Biochemist: The target is a barstar (barnase inhibitor) domain-containing protein from Ancylobacter.

Target sequence: MGAVCGIEKQRTASMTALIPDWTEVAAFFEPDGRLRDLYVLDAGPDGWQAVIDGLRALDPPAVFEIDGEPGLMPDRIEDVFAVWKRASPSLRWHAGNVVINLHFFRSDDIEFDIDPSDVCEPEDWQALGRFMLWLAGRAQRPVILTPENKPDDILLFCRGAGAAIEVNLTTED

Starting nanobody, numbered sequentially like the target: QVQLVETGGGLVQPGGSLRLSCTASGFTSSNGLYTWYRQAPGKQRELVAVIEGPDGTTNYTDSVRGRFTISRDNTKNMVYLQMNSLKPEDTAVYYCNVLTATSWGQGTQVTVSS

Backbone model:
Amino acid sequence: MGAVCGIEKQRTASMTALIPDWTEVAAFFEPDGRLRDLYVLDAGPDGWQAVIDGLRALDPPAVFEIDGEPGLMPDRIEDVFAVWKRASPSLRWHAGNVVINLHFFRSDDIEFDIDPSDVCEPEDWQALGRFMLWLAGRAQRPVILTPENKPDDILLFCRGAGAAIEVNLTTED
Amino acid sequence: QVQLVETGGGLVQPGGSLRLSCTASGFTSSNGLYTWYRQAPGKQRELVAVIEGPDGTTNYTDSVRGRFTISRDNTKNMVYLQMNSLKPEDTAVYYCNVLTATSWGQGTQVTVSS
């Protein structure tokens, strides 16, 4: 956004790094018996289509599964959602050592989960961070990381394509 | 397997320019995410520039914004970093990386010294 006289100041800390340093985020990945969720917010059909097209084009590609067995992912997102009429679709990919599971639960938001125990070194976090940036760029939408099933408890966020990942400094208190 | 080879580093005076290149193999370059990182002695590797998405959206850390330009050539699986107005604090080994990489290249040393 352009500068307008009398407008709110930007927070300096949020503009110093594209992916926050591991020491800033490591606590979010302490194992506690629960997963962590990534959401692409308000992706809609266009955002969904962009993301699945991107995942299909990776080399190696993400693995699409139907009832836990590898299968061919339909080209169109509406056809992927239609699989639910007969079976349970899902998709799995690896950001380095981090296993990322995509679920086709909702047509508005895109939901992934990860096991926090996969994110135990700075390189694991950098790989996940690159994935968050990629998602935001593909979908042209905000991407957030949260505790399992707590989409309102935002730990990390990327505001959209071209944005840095930010630590949510207003959580917890 | 993604393999990364960085070239173009060297010794330059402050205010000088260098153009780094990265050859990436073992992946498709279309719609991918390409990055440049740097690692100064005694510091962790930091992301300094990213180019992503079909439209080639870019971002940079504040310390290099306006001086460095990331670009890519999808037909050659090449990624570039044009570095202008170099400063001593830019001294580091520079590495490229991509979304699907599982390892780092050897990097290319950039030294900015008078």
């Amino acid at each position: 956004m352009g500068a307008v006289c009398g407008i709110e100041k930007q927070r300096t800390a949020s503009m110093t790094a594209l992916i926050p340093d591991w020491t800033e985020v490591a606590a979010f990945f302490e194992p506690d018996g629960r997963l962590r969720d990534l959401y692409v917010l308000d992706a809609g059909p266009d955002g969904w289509q962009a993301v699945i097209d991107g995942l299909r084009a990776l080399d190696p590609p993400a693995v699409f599964e139907i009832d836990g067995e590898p299968g061919l992912m339909p080209d169109r997102i509406e056809d992927v959602f239609a699989v639910w009429k007969r079976a349970s679709p899902s998709l799995r990919w690896h950001a380095g050592n981090v296993v990322i599971n995509l679920h086709f639960f909702r047509s508005d938001d895109i939901e992934f989960d990860i096991d926090p125990s996969d994110v135990c070194e700075p390189e694991d976090w950098q790989a996940l961070g690159r994935f968050m940036l990629w998602l935001a760029g593909r979908a042209q939408r905000p991407v957030i990381l949260t505790p399992e099933n707590k989409p309102d408890d935002i730990l990390l966020f990327c505001r959209g394509a071209g944005a840095a990942i930010e630590v949510n400094l207003t959580t917890e208190d | 397997q993604v393999q990364l080879v960085e070239t173009g580093g060297g010794l330059v005076q402050p205010g000088g320019s260098l153009r780094l290149s990265c050859t990436a193999s073992g992946f498709t370059s279309s719609n991918g995410l390409y990055t440049w990182y740097r690692q100064a002695p005694g510091k962790q590797r930091e992301l300094v520039a990213v180019i992503e998405g079909p439209d080639g959206t870019t971002n940079y850390t504040d310390s290099v914004r306006g001086r460095f330009t990331i670009s890519r050539d999808n037909t050659k699986n090449m990624v570039y970093l044009q570095m202008n107005s170099l400063k001593p604090e830019d001294t580091a080994v520079y590495y490229c990386n991509v979304l699907t990489a599982t390892s780092w290249g050897q990097g290319t040393q950039v030294t900015v010294s008078s």

Structural biologist: Every structure and binding effect here is computed, not measured.

Biochemist: The first step changes the binder's leucine 33 to isoleucine and asparagine 97 to aspartate. In CDR1, Leu33 rests on target Leu133 and Trp134; in CDR3, Asn97 grazes target Arg130. Better, worse or tie?

Structural biologist: Far worse, by prediction. No reliable pose emerges, so I can't describe new contacts or blame either edit. The starting design remains the current lead.

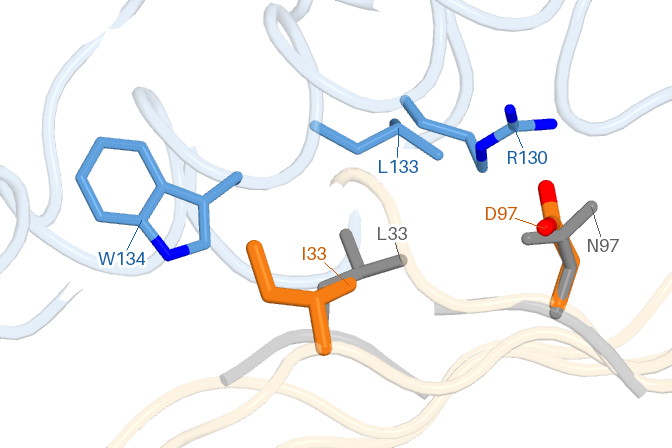
Leucine 33 to isoleucine and asparagine 97 to aspartate, old side chains gray and new orange, with target Arg130, Leu133 and Trp134 in blue. Dashes in these pictures mark polar contacts in a single prediction; only those that persist from model to model count as bonds in the text.

Biochemist: Is asparagine 59 to leucine, with asparagine 97 to arginine, worth synthesizing for tighter binding? CDR2's Asn59 touches target Leu18 and hydrogen-bonds to the target's Gly162 backbone.

Structural biologist: No, predicted binding is much weaker, with no dependable pose. Leucine's side chain cannot form that hydrogen bond, and arginine might repel target Arg130.

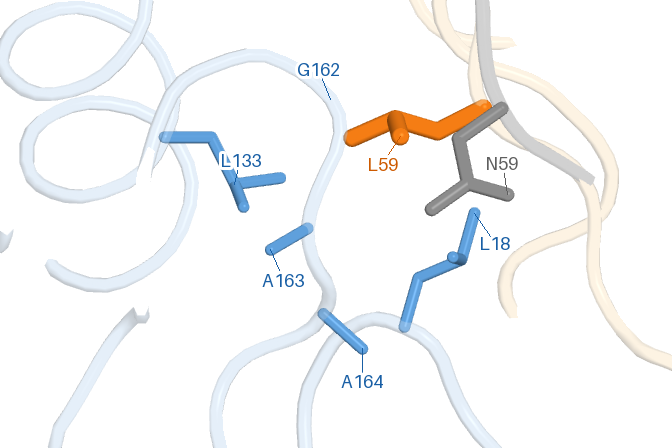
Asparagine 59 to leucine, with target Leu18 and Gly162.

Biochemist: What would you expect from valine 50 to glutamate plus asparagine 97 to leucine? CDR2's Val50 brushes target Leu18.

Structural biologist: Expect far weaker binding. The placement is uncertain, but burying a charge beside a target leucine could be costly.

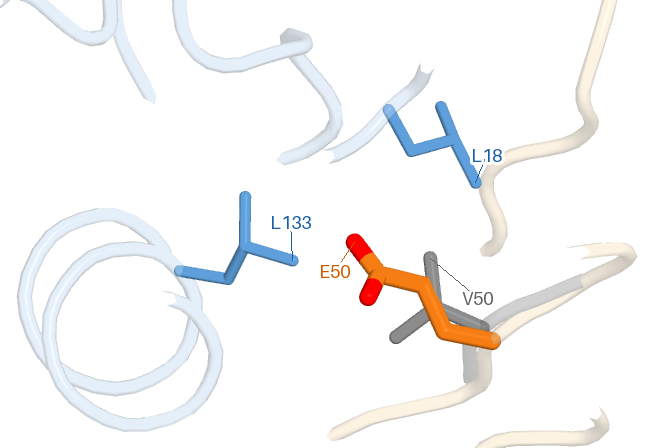
Valine 50 to glutamate, with target Leu18 and Leu133.

Biochemist: How would you tag asparagine 31 to aspartate plus asparagine 97 to leucine? CDR1's Asn31 hydrogen-bonds through its backbone to target Trp134.

Structural biologist: Better, in the predictions, so both edits enter the current lead. Asp31 only skims target Trp134, while Leu97 settles against target Arg130. Leucine may suit arginine's hydrocarbon stem, though neither edit can claim the gain alone. Glutamate now looks the likelier problem in the previous step.

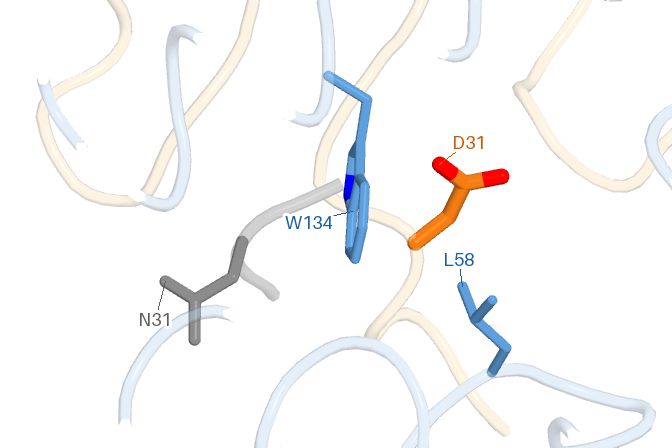
Asparagine 31 to aspartate, with target Leu58 and Trp134.

Biochemist: Is glutamate 52 to lysine, with leucine 97 to phenylalanine, worth making? CDR2's Glu52 hydrogen-bonds to the target's Gly162 backbone, and Leu97 lies against target Arg130.

Structural biologist: No, it is predicted to bind far worse and finds no convincing pose. Lysine's charge may fit poorly, or the ring may crowd target Arg130.

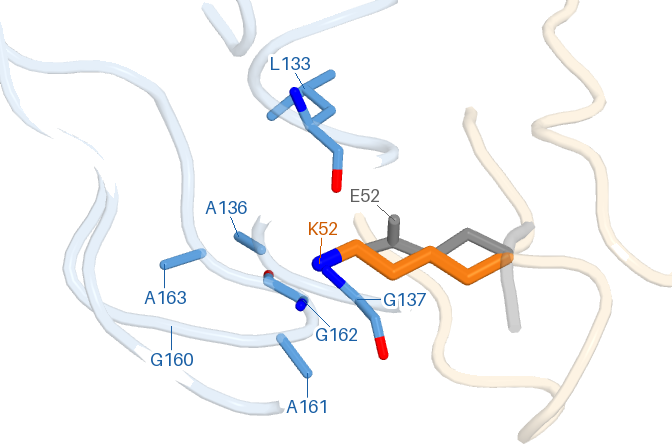
Glutamate 52 to lysine, with target Leu133, Gly137 and Gly162.

Biochemist: What should follow from threonine 28 to arginine and aspartate 31 to tryptophan? These CDR1 residues lightly touch target Asp59 and Trp134, respectively.

Structural biologist: Expect a large loss of binding. Without a trustworthy pose, I can only suggest that the added bulk disturbs the loop.

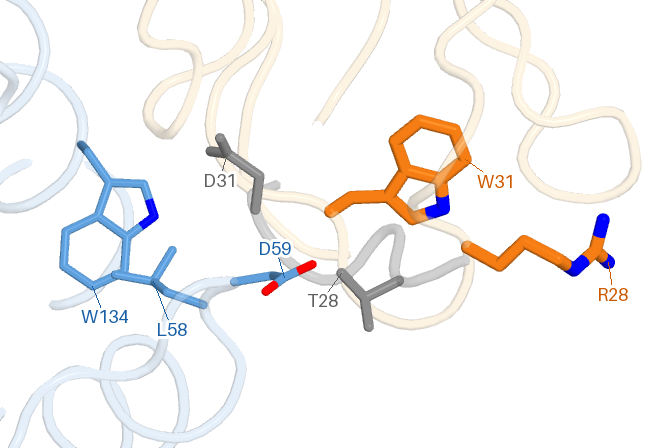
Threonine 28 to arginine and aspartate 31 to tryptophan, with target Asp59 and Trp134.

Biochemist: Next come leucine 33 to phenylalanine and leucine 99 to tryptophan. Leu33 now contacts target Arg130, Leu133 and Trp134; CDR3's Leu99 nestles among target Trp93, Arg130, Phe131 and Trp134. Better, worse or tie?

Structural biologist: Much worse, as computed, with no settled pose. Both leucines already sit against the target helix, so larger rings may not fit.

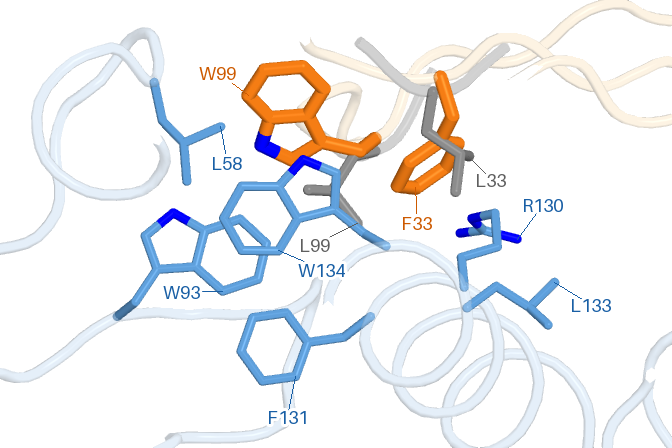
Leucine 33 to phenylalanine and leucine 99 to tryptophan, with target Trp93, Phe131 and Trp134.

Biochemist: At those same contacts, would you synthesize leucine 33 to arginine with leucine 99 to valine?

Structural biologist: No, modelled binding is far weaker, and the pose is unresolved. Arginine would bring charge onto a largely hydrophobic patch, a plausible cause that this pair doesn't isolate.

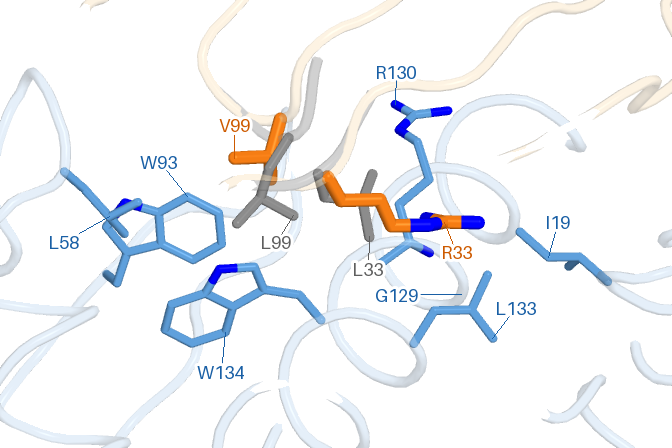
Leucine 33 to arginine and leucine 99 to valine, with target Arg130, Leu133 and Trp134.

Biochemist: What about leucine 33 to tryptophan and leucine 97 to glutamate? Both leucines touch target Arg130.

Structural biologist: Expect much weaker binding. Glutamate could in principle pair with that arginine, but no credible pose supports this, and tryptophan may be too large.

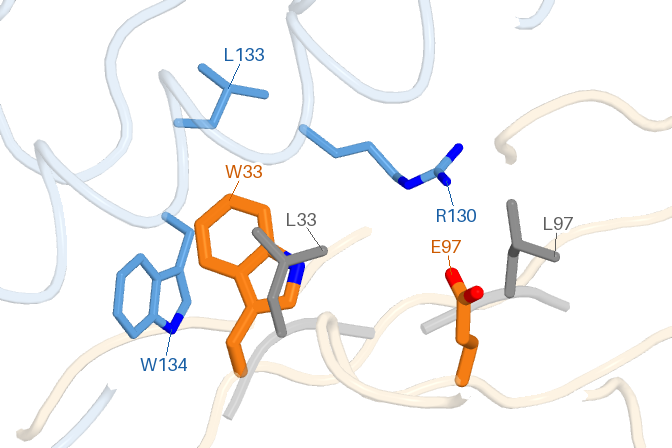
Leucine 33 to tryptophan and leucine 97 to glutamate, with target Arg130, Leu133 and Trp134.

Biochemist: Tag threonine 28 to asparagine with leucine 97 to glycine. Thr28 skims target Asp59, while Leu97 leans on target Arg130.

Structural biologist: A predicted tie, so the current lead stays. Asn28 grazes target Ala57 and Asp59. Gly97 makes no lasting contact, and Leu33 loses its packing against target Arg130. Those contacts seem dispensable, unless Asn28 compensates.

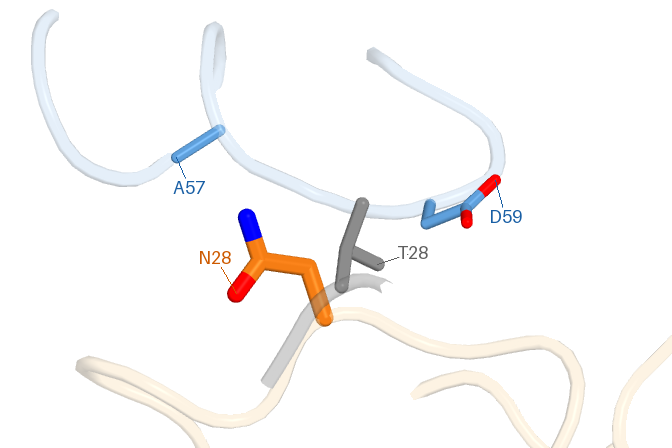
Threonine 28 to asparagine, with target Ala57 and Asp59.

Biochemist: Is threonine 57 to serine plus threonine 100 to alanine worth making? CDR2's Thr57 brushes target Ala161 and Gly162; CDR3's Thr100 rests on target Leu58.

Structural biologist: Probably not; predicted binding is about unchanged, and neither edit is kept. Ser57 retains the light contacts, and Ala100 just reaches target Asp59, Pro60 and Trp93. Binder Phe27 now meets target Asp59, and binder Asp55 hydrogen-bonds to target Gln140, perhaps offsetting lost packing.

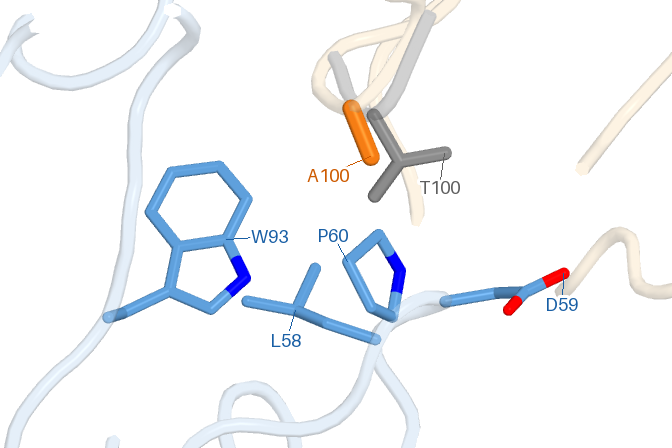
Threonine 100 to alanine, with target Leu58, Asp59, Pro60 and Trp93.

Biochemist: What would you expect from threonine 28 to isoleucine and serine 30 to tyrosine? In CDR1, Thr28 grazes target Asp59 and Ser30 has no consistent partner.

Structural biologist: Expect roughly unchanged binding, leaving the current lead in place. Neither new side chain engages the target steadily, so the extra hydrophobic surface probably goes unused.

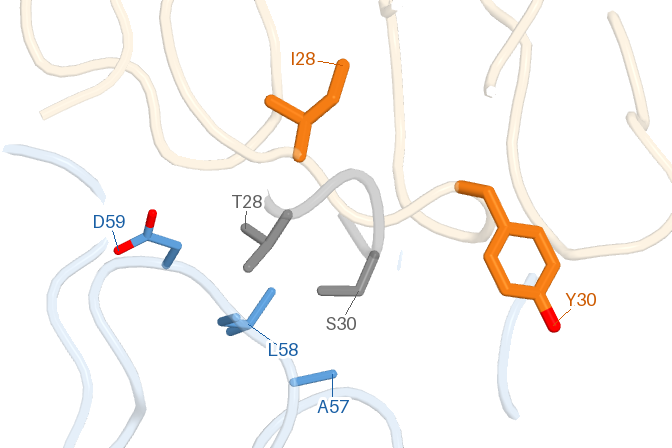
Threonine 28 to isoleucine and serine 30 to tyrosine, with target Ala57, Leu58 and Asp59.

Biochemist: Take serine 30 to methionine, at that unengaged position, with threonine 100 to phenylalanine, against target Leu58. Better, worse or tie?

Structural biologist: Worse, by prediction. Met30 stays unengaged, while Phe100 presses against target Leu58 and Trp93. The contacts don't explain the loss.

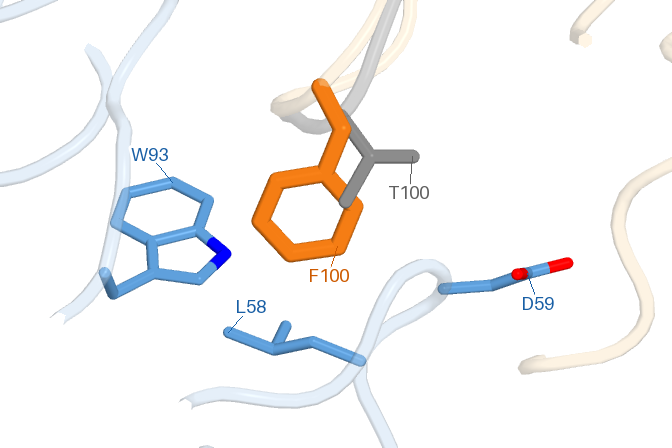
Threonine 100 to phenylalanine, with target Leu58 and Trp93.

Biochemist: Does glutamate 52 to threonine with threonine 100 to alanine merit synthesis? Glu52 bonds to the target's Gly162 backbone, and Thr100 touches target Leu58.

Structural biologist: Yes, likely; predicted binding improves, and both join the current lead. Thr52 lightly touches target Leu133, Trp134, Gly137 and Gly162; Ala100 skims target Asp59 and Trp93. Removing a charge near hydrophobic residues may outweigh the lost hydrogen bond, though alanine could contribute too.

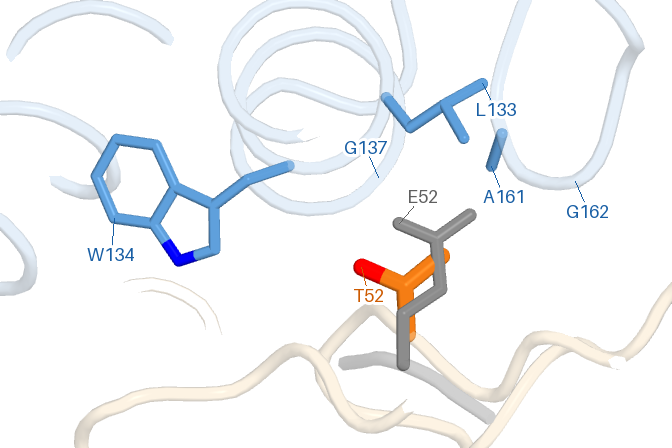
Glutamate 52 to threonine, with target Leu133, Trp134, Gly137 and Gly162.

Biochemist: What do you expect of glycine 26 to lysine with leucine 99 to valine? CDR1's Gly26 has no stable contact; Leu99 now touches target Leu58, Trp93, Arg130, Phe131 and Trp134.

Structural biologist: Expect stronger binding, probably; the current lead takes both. Lys26 forms a salt bridge with target Asp59, Val99 keeps target Phe131 and Trp134, and binder Pro54 gains contact with target Gln140. The charge pair may help, though the edits aren't separated. Since valine is tolerated here, Arg33 looks the likelier culprit in their earlier pairing.

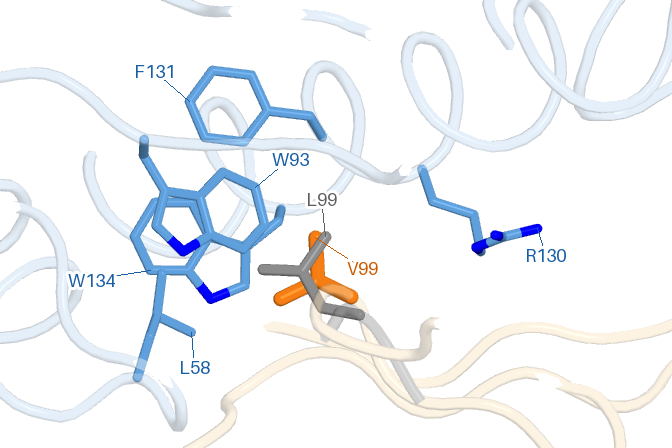
Leucine 99 to valine, with target Trp93, Phe131 and Trp134.

Biochemist: How would you tag serine 30 to aspartate with leucine 33 to valine? Ser30 lacks a steady partner, while Leu33 spans target Arg130, Leu133 and Trp134.

Structural biologist: Far worse, as modelled. Asp30 brushes target Arg138, Val33 keeps only target Trp134, and binder Thr61 loses its packing against target Leu18. Valine may be too short to cover the patch, although aspartate could share the blame.

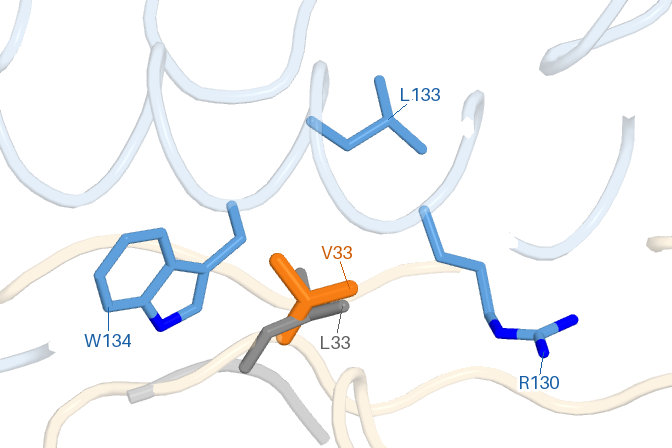
Leucine 33 to valine, with target Arg130, Leu133 and Trp134.

Biochemist: Which design is best overall?

Structural biologist: The one combining glycine 26 to lysine, asparagine 31 to aspartate, glutamate 52 to threonine, asparagine 97 to leucine, leucine 99 to valine and threonine 100 to alanine. It is predicted to bind far better than the start, with a confidently modelled interface.

Its sequence: QVQLVETGGGLVQPGGSLRLSCTASKFTSSDGLYTWYRQAPGKQRELVAVITGPDGTTNYTDSVRGRFTISRDNTKNMVYLQMNSLKPEDTAVYYCLVVAATSWGQGTQVTVSS

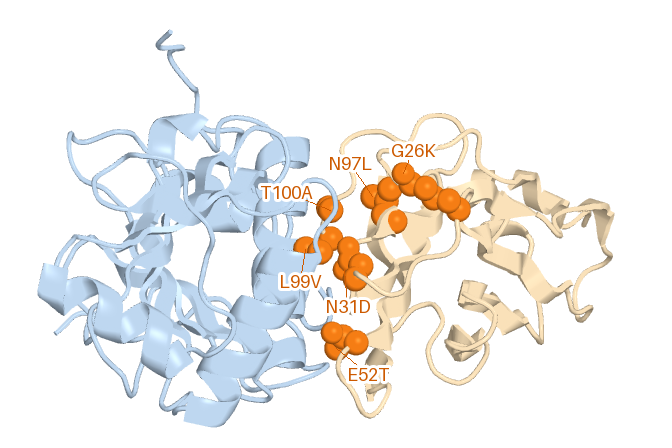
The final complex, target pale blue and binder pale orange, with side chains that differ from the start as orange spheres.

Biochemist: What does this target want from a binder?

Structural biologist: The predictions favor aliphatic side chains against the target helix bearing Arg130, Phe131, Leu133 and Trp134, supplied by binder Leu33, Leu97 and Val99. Every variant replacing Leu33 fares far worse, though always alongside another edit. They also favor a design with lysine at 26, facing target Asp59, and small, neutral residues at 52 and 100.

Unchanged binder residues carry much of the remaining interface. In the framework, Tyr37 hydrogen-bonds to target Gln126 and Arg130, and Trp104 to target Glu123. Binder Leu47, Val50, Asn59 and Thr61 gather around target Leu18, while binder Asn59 and Asp55 hydrogen-bond to the target's Gly162 backbone and Gln140, respectively.

With the caution that all edits come in pairs, the predictions argue against large rings at binder positions 31, 33, 97, 99 and 100, and against charges at 33, 50, 52 and 97.